Q: The target is a ParE-like toxin domain-containing protein from Vibrionaceae.

Target sequence: MGKHLSIKIGNLPRTFKKSLSGMPPEIAKKARNITQQIASGTPTGEFEAKRLTINRKVLSFKIGSRYRMLMAETPNGIEPWMCCSHEDYNKIYMRISTS

Starting minibinder: MKFRRRKVRRVFDRQLRENGVSPEAARRLRRIMRETFRENPDGPELTAFYRLVSRALRLAAGNDKLFDAILDAESEAA

Predicted complex (target, then binder):
């Protein structure tokens, strides 16, 4: 049983799309490619997704050497949330527990 | 809570070993761990663990290998 996106590729969340516009083009492309493959049925484990223990509904995907993509589990599947650099990640880490 | 200070130390020691973390980075992580436990002597171990992770991630922002080791210590394969 694999996880699936709760949202269609043509209807990605605004927050997610905005976060990608702030990323280097190659990072944004990789994040979109992973999202598209998950939407097509590829299991998240093939991208070495990690479940955060601070909030077990959040999955973290490593993108390149210094970026992460986060997705959130909902009752309808997983939803892309945002892409961020390692530098920005620590600013939101403790907030993840309250989301 | 099930997290104890010994368990937190063991988790970080395992991650250091498994990820080939440099001696300098290992000393920094151990220093952060000691400071976090000193600042939270009676706090719940789980809260202290996540505060440790948060502080370590902040210090590792310029060291991506160390960042990955710290985050892997608090996460599980999905």
């Amino acid at each position: 049983m694999g996880k699936h996106l709760s949202i269609k590729i043509g209807n990605l969340p605004r927050t997610f799309k905005k976060s990608l516009s702030g990323m280097p083009p190659e990072i944004a492309k990789k994040a979109r490619n992973i999202t598209q493959q998950i939407a097509s049925g590829t299991p998240t484990g093939e991208f070495e997704a990690k479940r955060l223990t601070i909030n077990r509904k959040v999955l973290s995907f490593k993108i390149g050497s210094r970026y992460r993509m986060l997705m959130a589990e909902t009752p309808n599947g997983i939803e892309p949330w945002m892409c961020c650099s390692h530098e920005d990640y620590n600013k939101i880490y403790m907030r993840i527990s309250t989301s | 809570m099930k997290f104890r200070r010994r368990k937190v130390r063991r988790v970080f020691d395992r991650q250091l070993r498994e990820n080939g973390v440099s001696p300098e980075a290992a000393r920094r992580l151990r220093r952060i761990m000691r400071e976090t436990f000193r600042e939270n002597p009676d706090g719940p171990e789980l809260t202290a663990f996540y505060r440790l992770v948060s502080r370590a991630l902040r210090l590792a922002a310029g060291n991506d290998k160390l960042f990955d080791a710290i985050l892997d210590a608090e996460s599980e394969a999905a």

A: Every structure and outcome here is computed rather than measured.

Q: Does the binder with E74->L and E76->F hold the target more tightly?

A: Seemingly not; its predicted grip loosens. Binder E74 hydrogen-bonds to target T53 and Y93, while binder E76 forms a salt bridge with target R56. Hydrophobic side chains can do neither, and no reliable pose emerges, though neither change can be blamed alone.

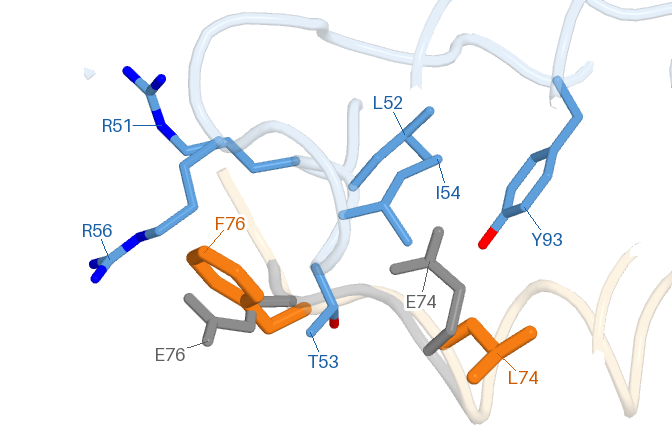
E74->L and E76->F beside target T53, R56 and Y93, with old side chains gray, new ones orange and target residues blue. Dashes in these pictures mark polar contacts in a single prediction; the discussion ignores those that don't recur across predictions.

Q: Does D64->P leave affinity intact?

A: No, predicted affinity drops. D64, in binder helix 4, touches target S65 and R66 and hydrogen-bonds to target H86. Proline lacks that polar side chain and constrains the backbone, perhaps explaining the variant's uncertain placement.

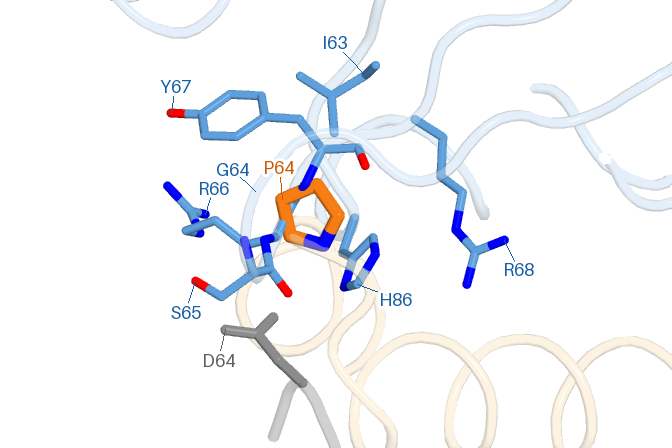
D64->P overlaid on the earlier pose, near target S65, R66 and H86.

Q: Is F67->N with D72->E better, worse or a tie?

A: Worse, as modelled, with no dependable pose. Binder F67 rests against target H86 and Y89, and binder D72 pairs with target K50. Glutamate keeps the charge, so losing the ring is the likelier cause.

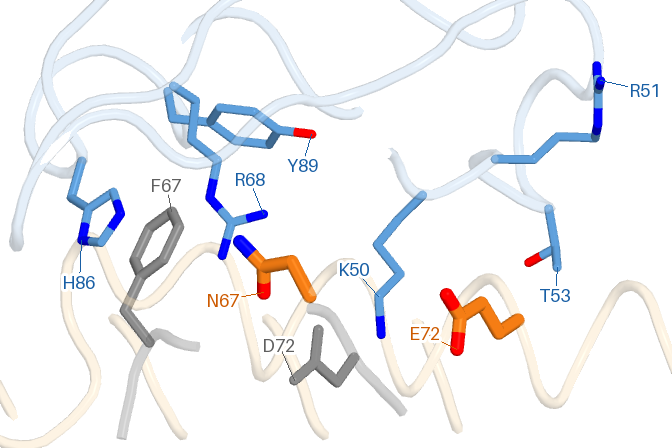
F67->N and D72->E on the earlier pose, near target K50, H86 and Y89.

Q: Do F67->L and E76->K make a better or a worse binder?

A: A worse one is predicted, with its position unresolved. Leucine offers target H86 and Y89 less surface, and lysine puts a positive charge where glutamate paired with target R56. Either could hurt.

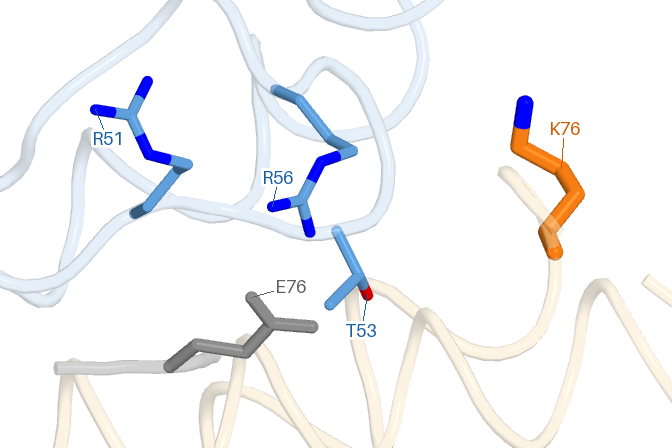
E76->K on the earlier pose, near target R51, T53 and R56.

Q: Does L71->V with E74->L tighten the hold?

A: Seemingly not; the modelled hold loosens and no clear pose remains. Binder L71 lies against target L52, R68 and Y89. Valine shortens it while position 74 loses its hydrogen-bonding side chain, so the effects cannot be separated.

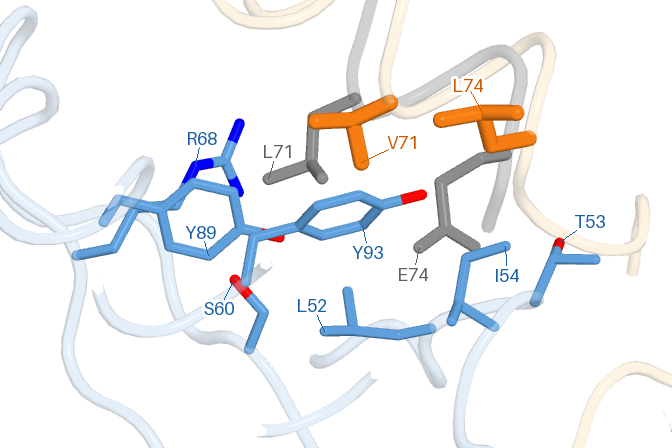
L71->V and E74->L with target L52, T53, R68, Y89 and Y93.

Q: Does affinity survive D64->L with L71->K?

A: No, computed affinity falls, and the docking is uncertain. Leucine cannot replace aspartate's hydrogen bond to target H86, and lysine brings like charge near target R68. Both may contribute.

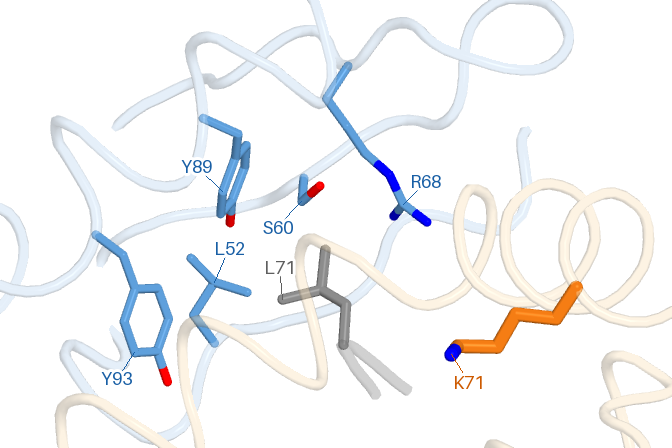
L71->K on the earlier pose, near target L52, R68 and Y89.

Q: How would you tag Y50->V: better, worse or tie?

A: Worse, by prediction. Y50, in binder helix 3, hydrogen-bonds to target T53 and leans on target I54 and Y93. Valine is shorter and nonpolar, and in this background the binder finds no settled pose. The start remains the reference.

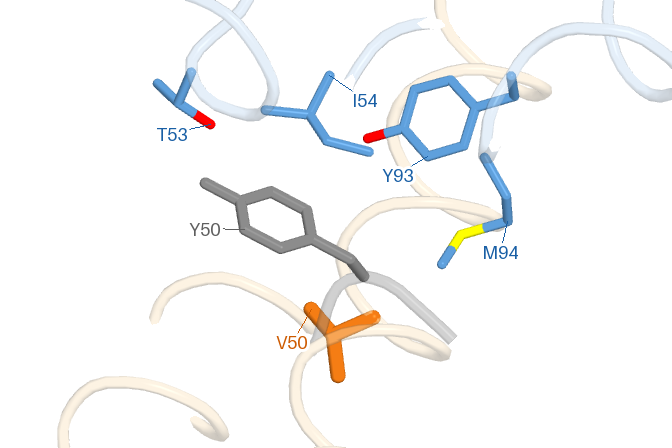
Y50->V on the earlier pose, near target T53, I54 and Y93.

Q: Does L46->E give a better or a worse binder?

A: A far better one is predicted, and it becomes the reference. Neither residue at this helix 3 position steadily touches the target. Elsewhere, binder F67 gains contact with target R68, while binder S54 loses contact with target Y93. These shifts hardly explain the gain; the negative charge might complement the target's basic K50, R51 and R56.

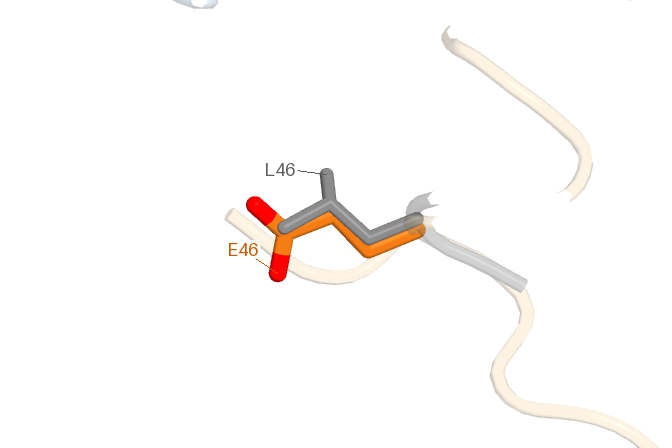
L46->E, with no target residue close enough to draw.

Q: On this reference, does D64->P grip more tightly?

A: Seemingly not; the predicted grip loosens sharply. Binder D64 still contacts target R66 and hydrogen-bonds to target H86, and proline again leaves no trustworthy pose. The lost bond or the stiffer backbone may be responsible.

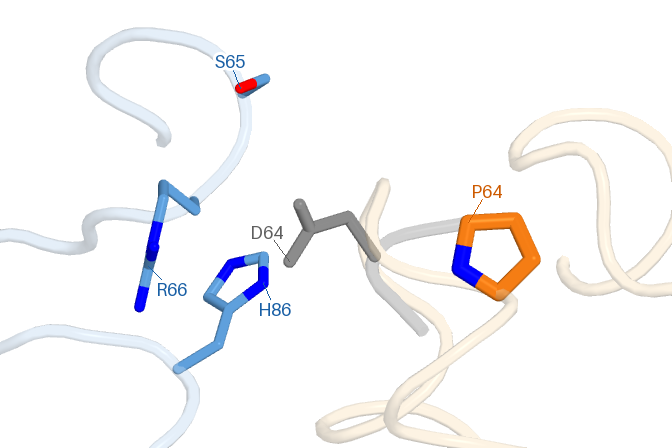
D64->P laid onto the earlier pose, beside target S65, R66 and H86.

Q: Does F67->D preserve affinity?

A: No, expected affinity drops steeply, and the binder cannot be placed reliably. Its ring had covered target R68, H86 and Y89. Aspartate could in principle pair with arginine, but this patch apparently prefers a broad nonpolar surface.

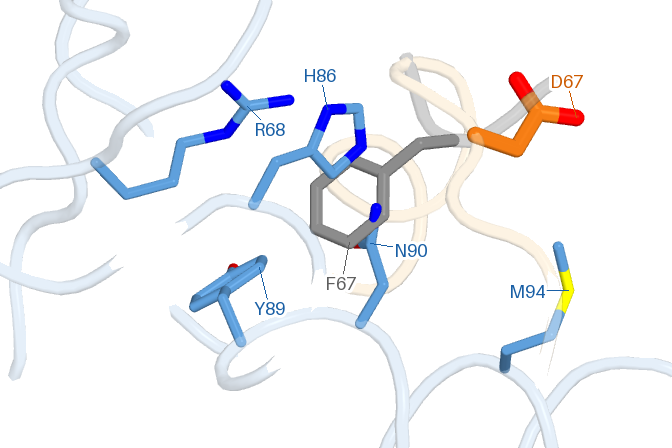
F67->D with target R68, H86 and Y89.

Q: Better, worse or tie for E74->K?

A: Far worse in the prediction, with no convincing pose. Binder E74 hydrogen-bonds to the target backbone at T53 and I54, and to the side chains of target T53 and Y93. Lysine's side chain cannot accept hydrogen bonds, which probably dismantles this network.

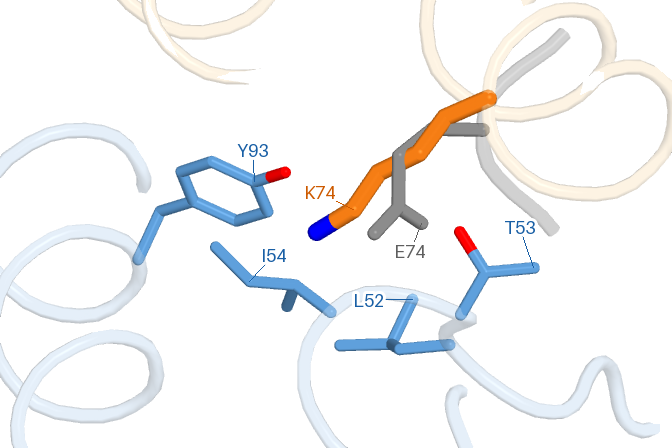
E74->K on the earlier pose, near target T53, I54 and Y93.

Q: With E46 present, does Y50->V improve or worsen the binder?

A: It improves predicted binding and is carried forward. Tyrosine's hydrogen bonds to target T53 and I54 go, while valine nestles against target I54, M94 and S97. Binder E46 now reaches target I54, and binder F3 and S75 gain contacts with target T53. The same change hurt with L46, so its value depends on the residue one helical turn away.

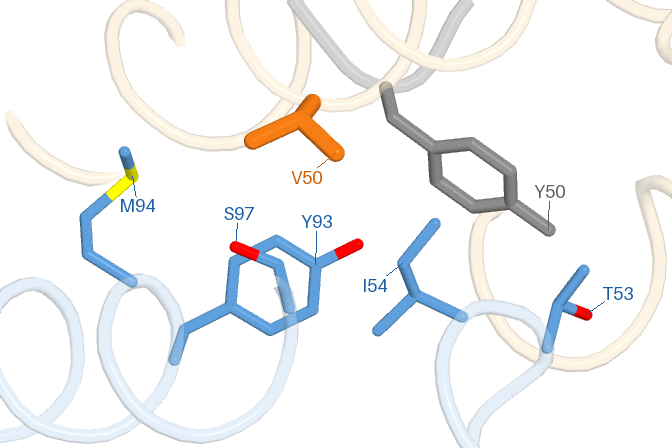
Y50->V with target T53, I54, M94 and S97.

Q: Does the D68->I variant hold on more tightly?

A: Seemingly not; its computed grip is far weaker and its pose unclear. Binder D68 forms salt bridges with target K62 and R68. Isoleucine would deprive both charges of that partner, a likely reason for the loss.

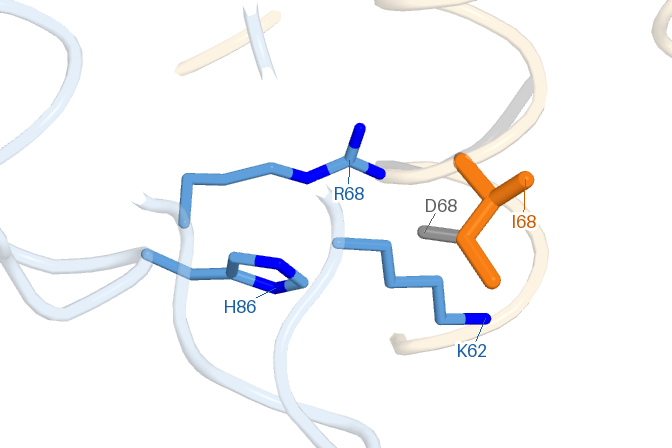
D68->I on the earlier pose, near target K62, R68 and H86.

Q: Does L71->V alone leave affinity intact?

A: Predicted affinity actually increases, making this the reference. Both residues touch target R68 and Y89, so the contacts do not explain why. The result suggests that E74->L drove the earlier paired loss, although the background differs.

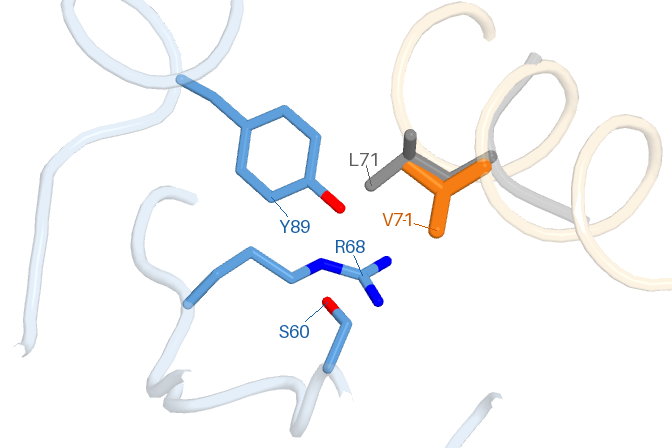
L71->V with target S60, R68 and Y89.

Q: Which tag fits E46->V: better, worse or tie?

A: Worse, by a wide predicted margin. Binder E46 sits against target I54, whereas the valine variant has no well-defined pose. Since leucine also fares poorly here, glutamate's charge or polarity probably matters.

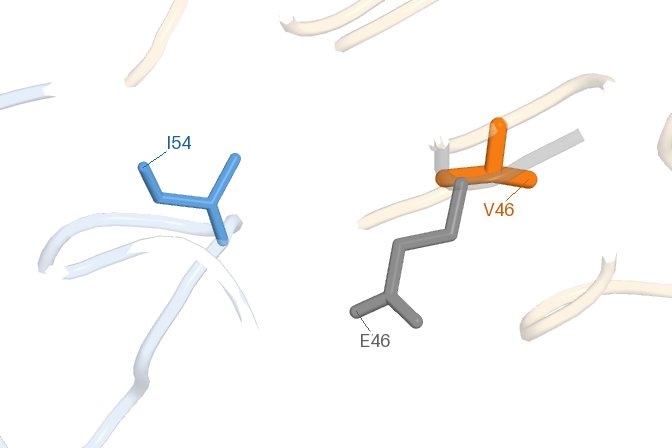
E46->V beside target I54.

Q: Is the binder better or worse with F3->L and P41->A?

A: Better, as computed, and both loop changes are kept. Binder F3 rested on target T53, which leucine only grazes, and position 41 has no lasting target contact either way. Binder M1 now meets target I54, binder F49 meets target T53, and binder S75 hydrogen-bonds to target R51's backbone. Neither change can take sole credit.

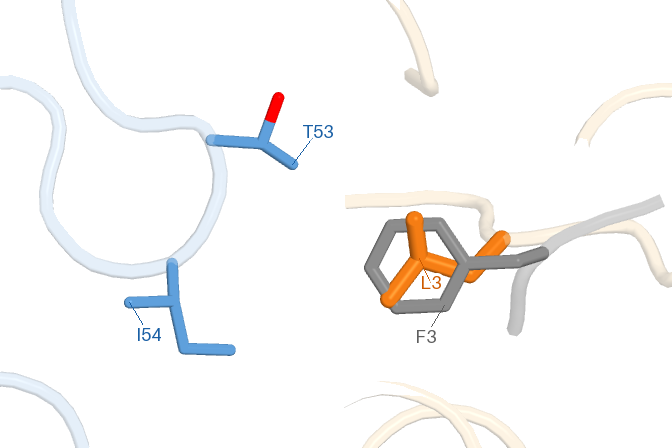
F3->L beside target T53 and I54.

Q: Does E46->V strengthen this reference's hold?

A: Seemingly not; the modelled hold weakens greatly. Valine touches target I54 as glutamate does, and binder E74 gains a backbone hydrogen bond to target T53. However, binder M1 and F49 lose their contacts with that target loop. Simply touching target I54 is apparently not enough.

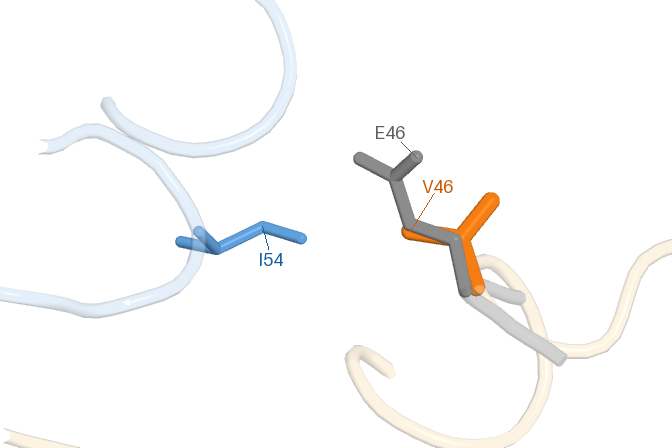
E46->V next to target I54.

Q: Is affinity intact after V50->F?

A: No, predicted affinity drops. Phenylalanine touches target T53 and I54 but gives up valine's contacts with target M94 and S97. Binder M1 also loses target I54, and binder S75 its bond to target T53. In this background, a compact side chain seems to fit better.

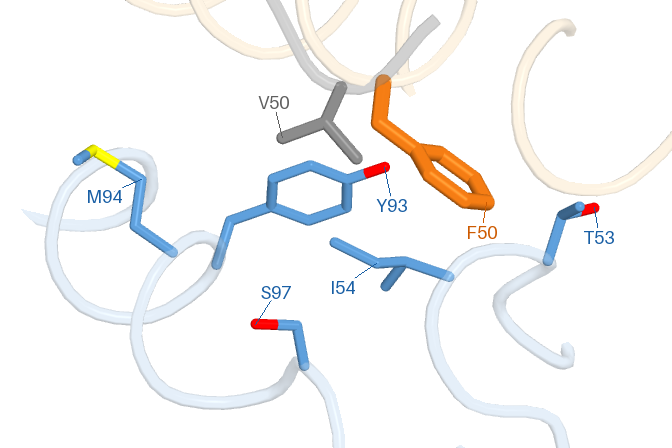
V50->F with target T53, I54, M94 and S97.

Q: Is S54->A better, worse or a tie?

A: A predicted tie, so the reference keeps serine. Alanine still touches target M94 but loses the hydrogen bond to target N90. Binder A61 gains contact with target E87, while binder D64 loses target H86. The lost bonds appear dispensable or compensated.

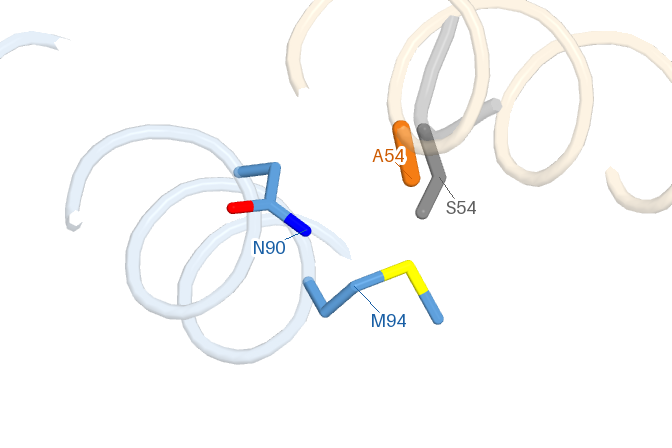
S54->A beside target N90 and M94.

Q: Which design is best overall?

A: The one carrying F3->L, P41->A, L46->E, Y50->V and L71->V. It has a confidently modelled interface and is predicted to bind far better than the start.

Its sequence: MKLRRRKVRRVFDRQLRENGVSPEAARRLRRIMRETFRENADGPEETAFVRLVSRALRLAAGNDKLFDAIVDAESEAA

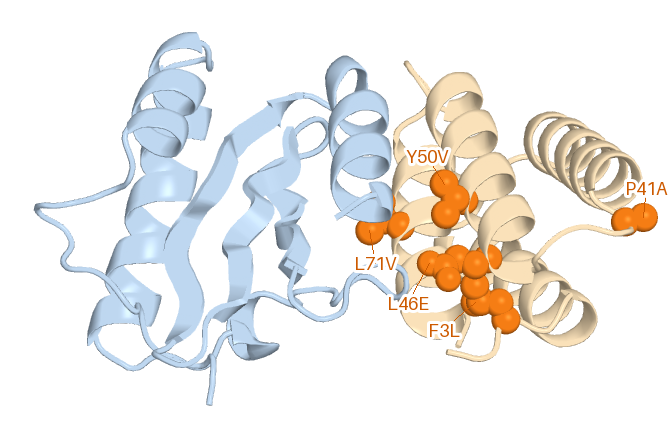
The final complex, with the target pale blue, the binder pale orange and side chains that differ from the start as orange spheres.

Q: What does this target want from a binder?

A: The predictions favor hydrophobic packing flanked by acidic residues, mainly on binder helices 3 and 4. Binder V53, L57, F67 and V71 cover the patch around target Y89 and Y93, with an aromatic ring preferred at 67. Binder D68 pairs with target K62 and R68, binder D72 with target K50, and binder E74 hydrogen-bonds to target T53, I54 and Y93. Glutamate is strongly favored at binder position 46, and with it present, compact valines suit 50 and 71.

In the binder, the predictions argue against leucine or valine at 46, proline at 64, aspartate at 67, and giving up the negative charge at 68 or 74.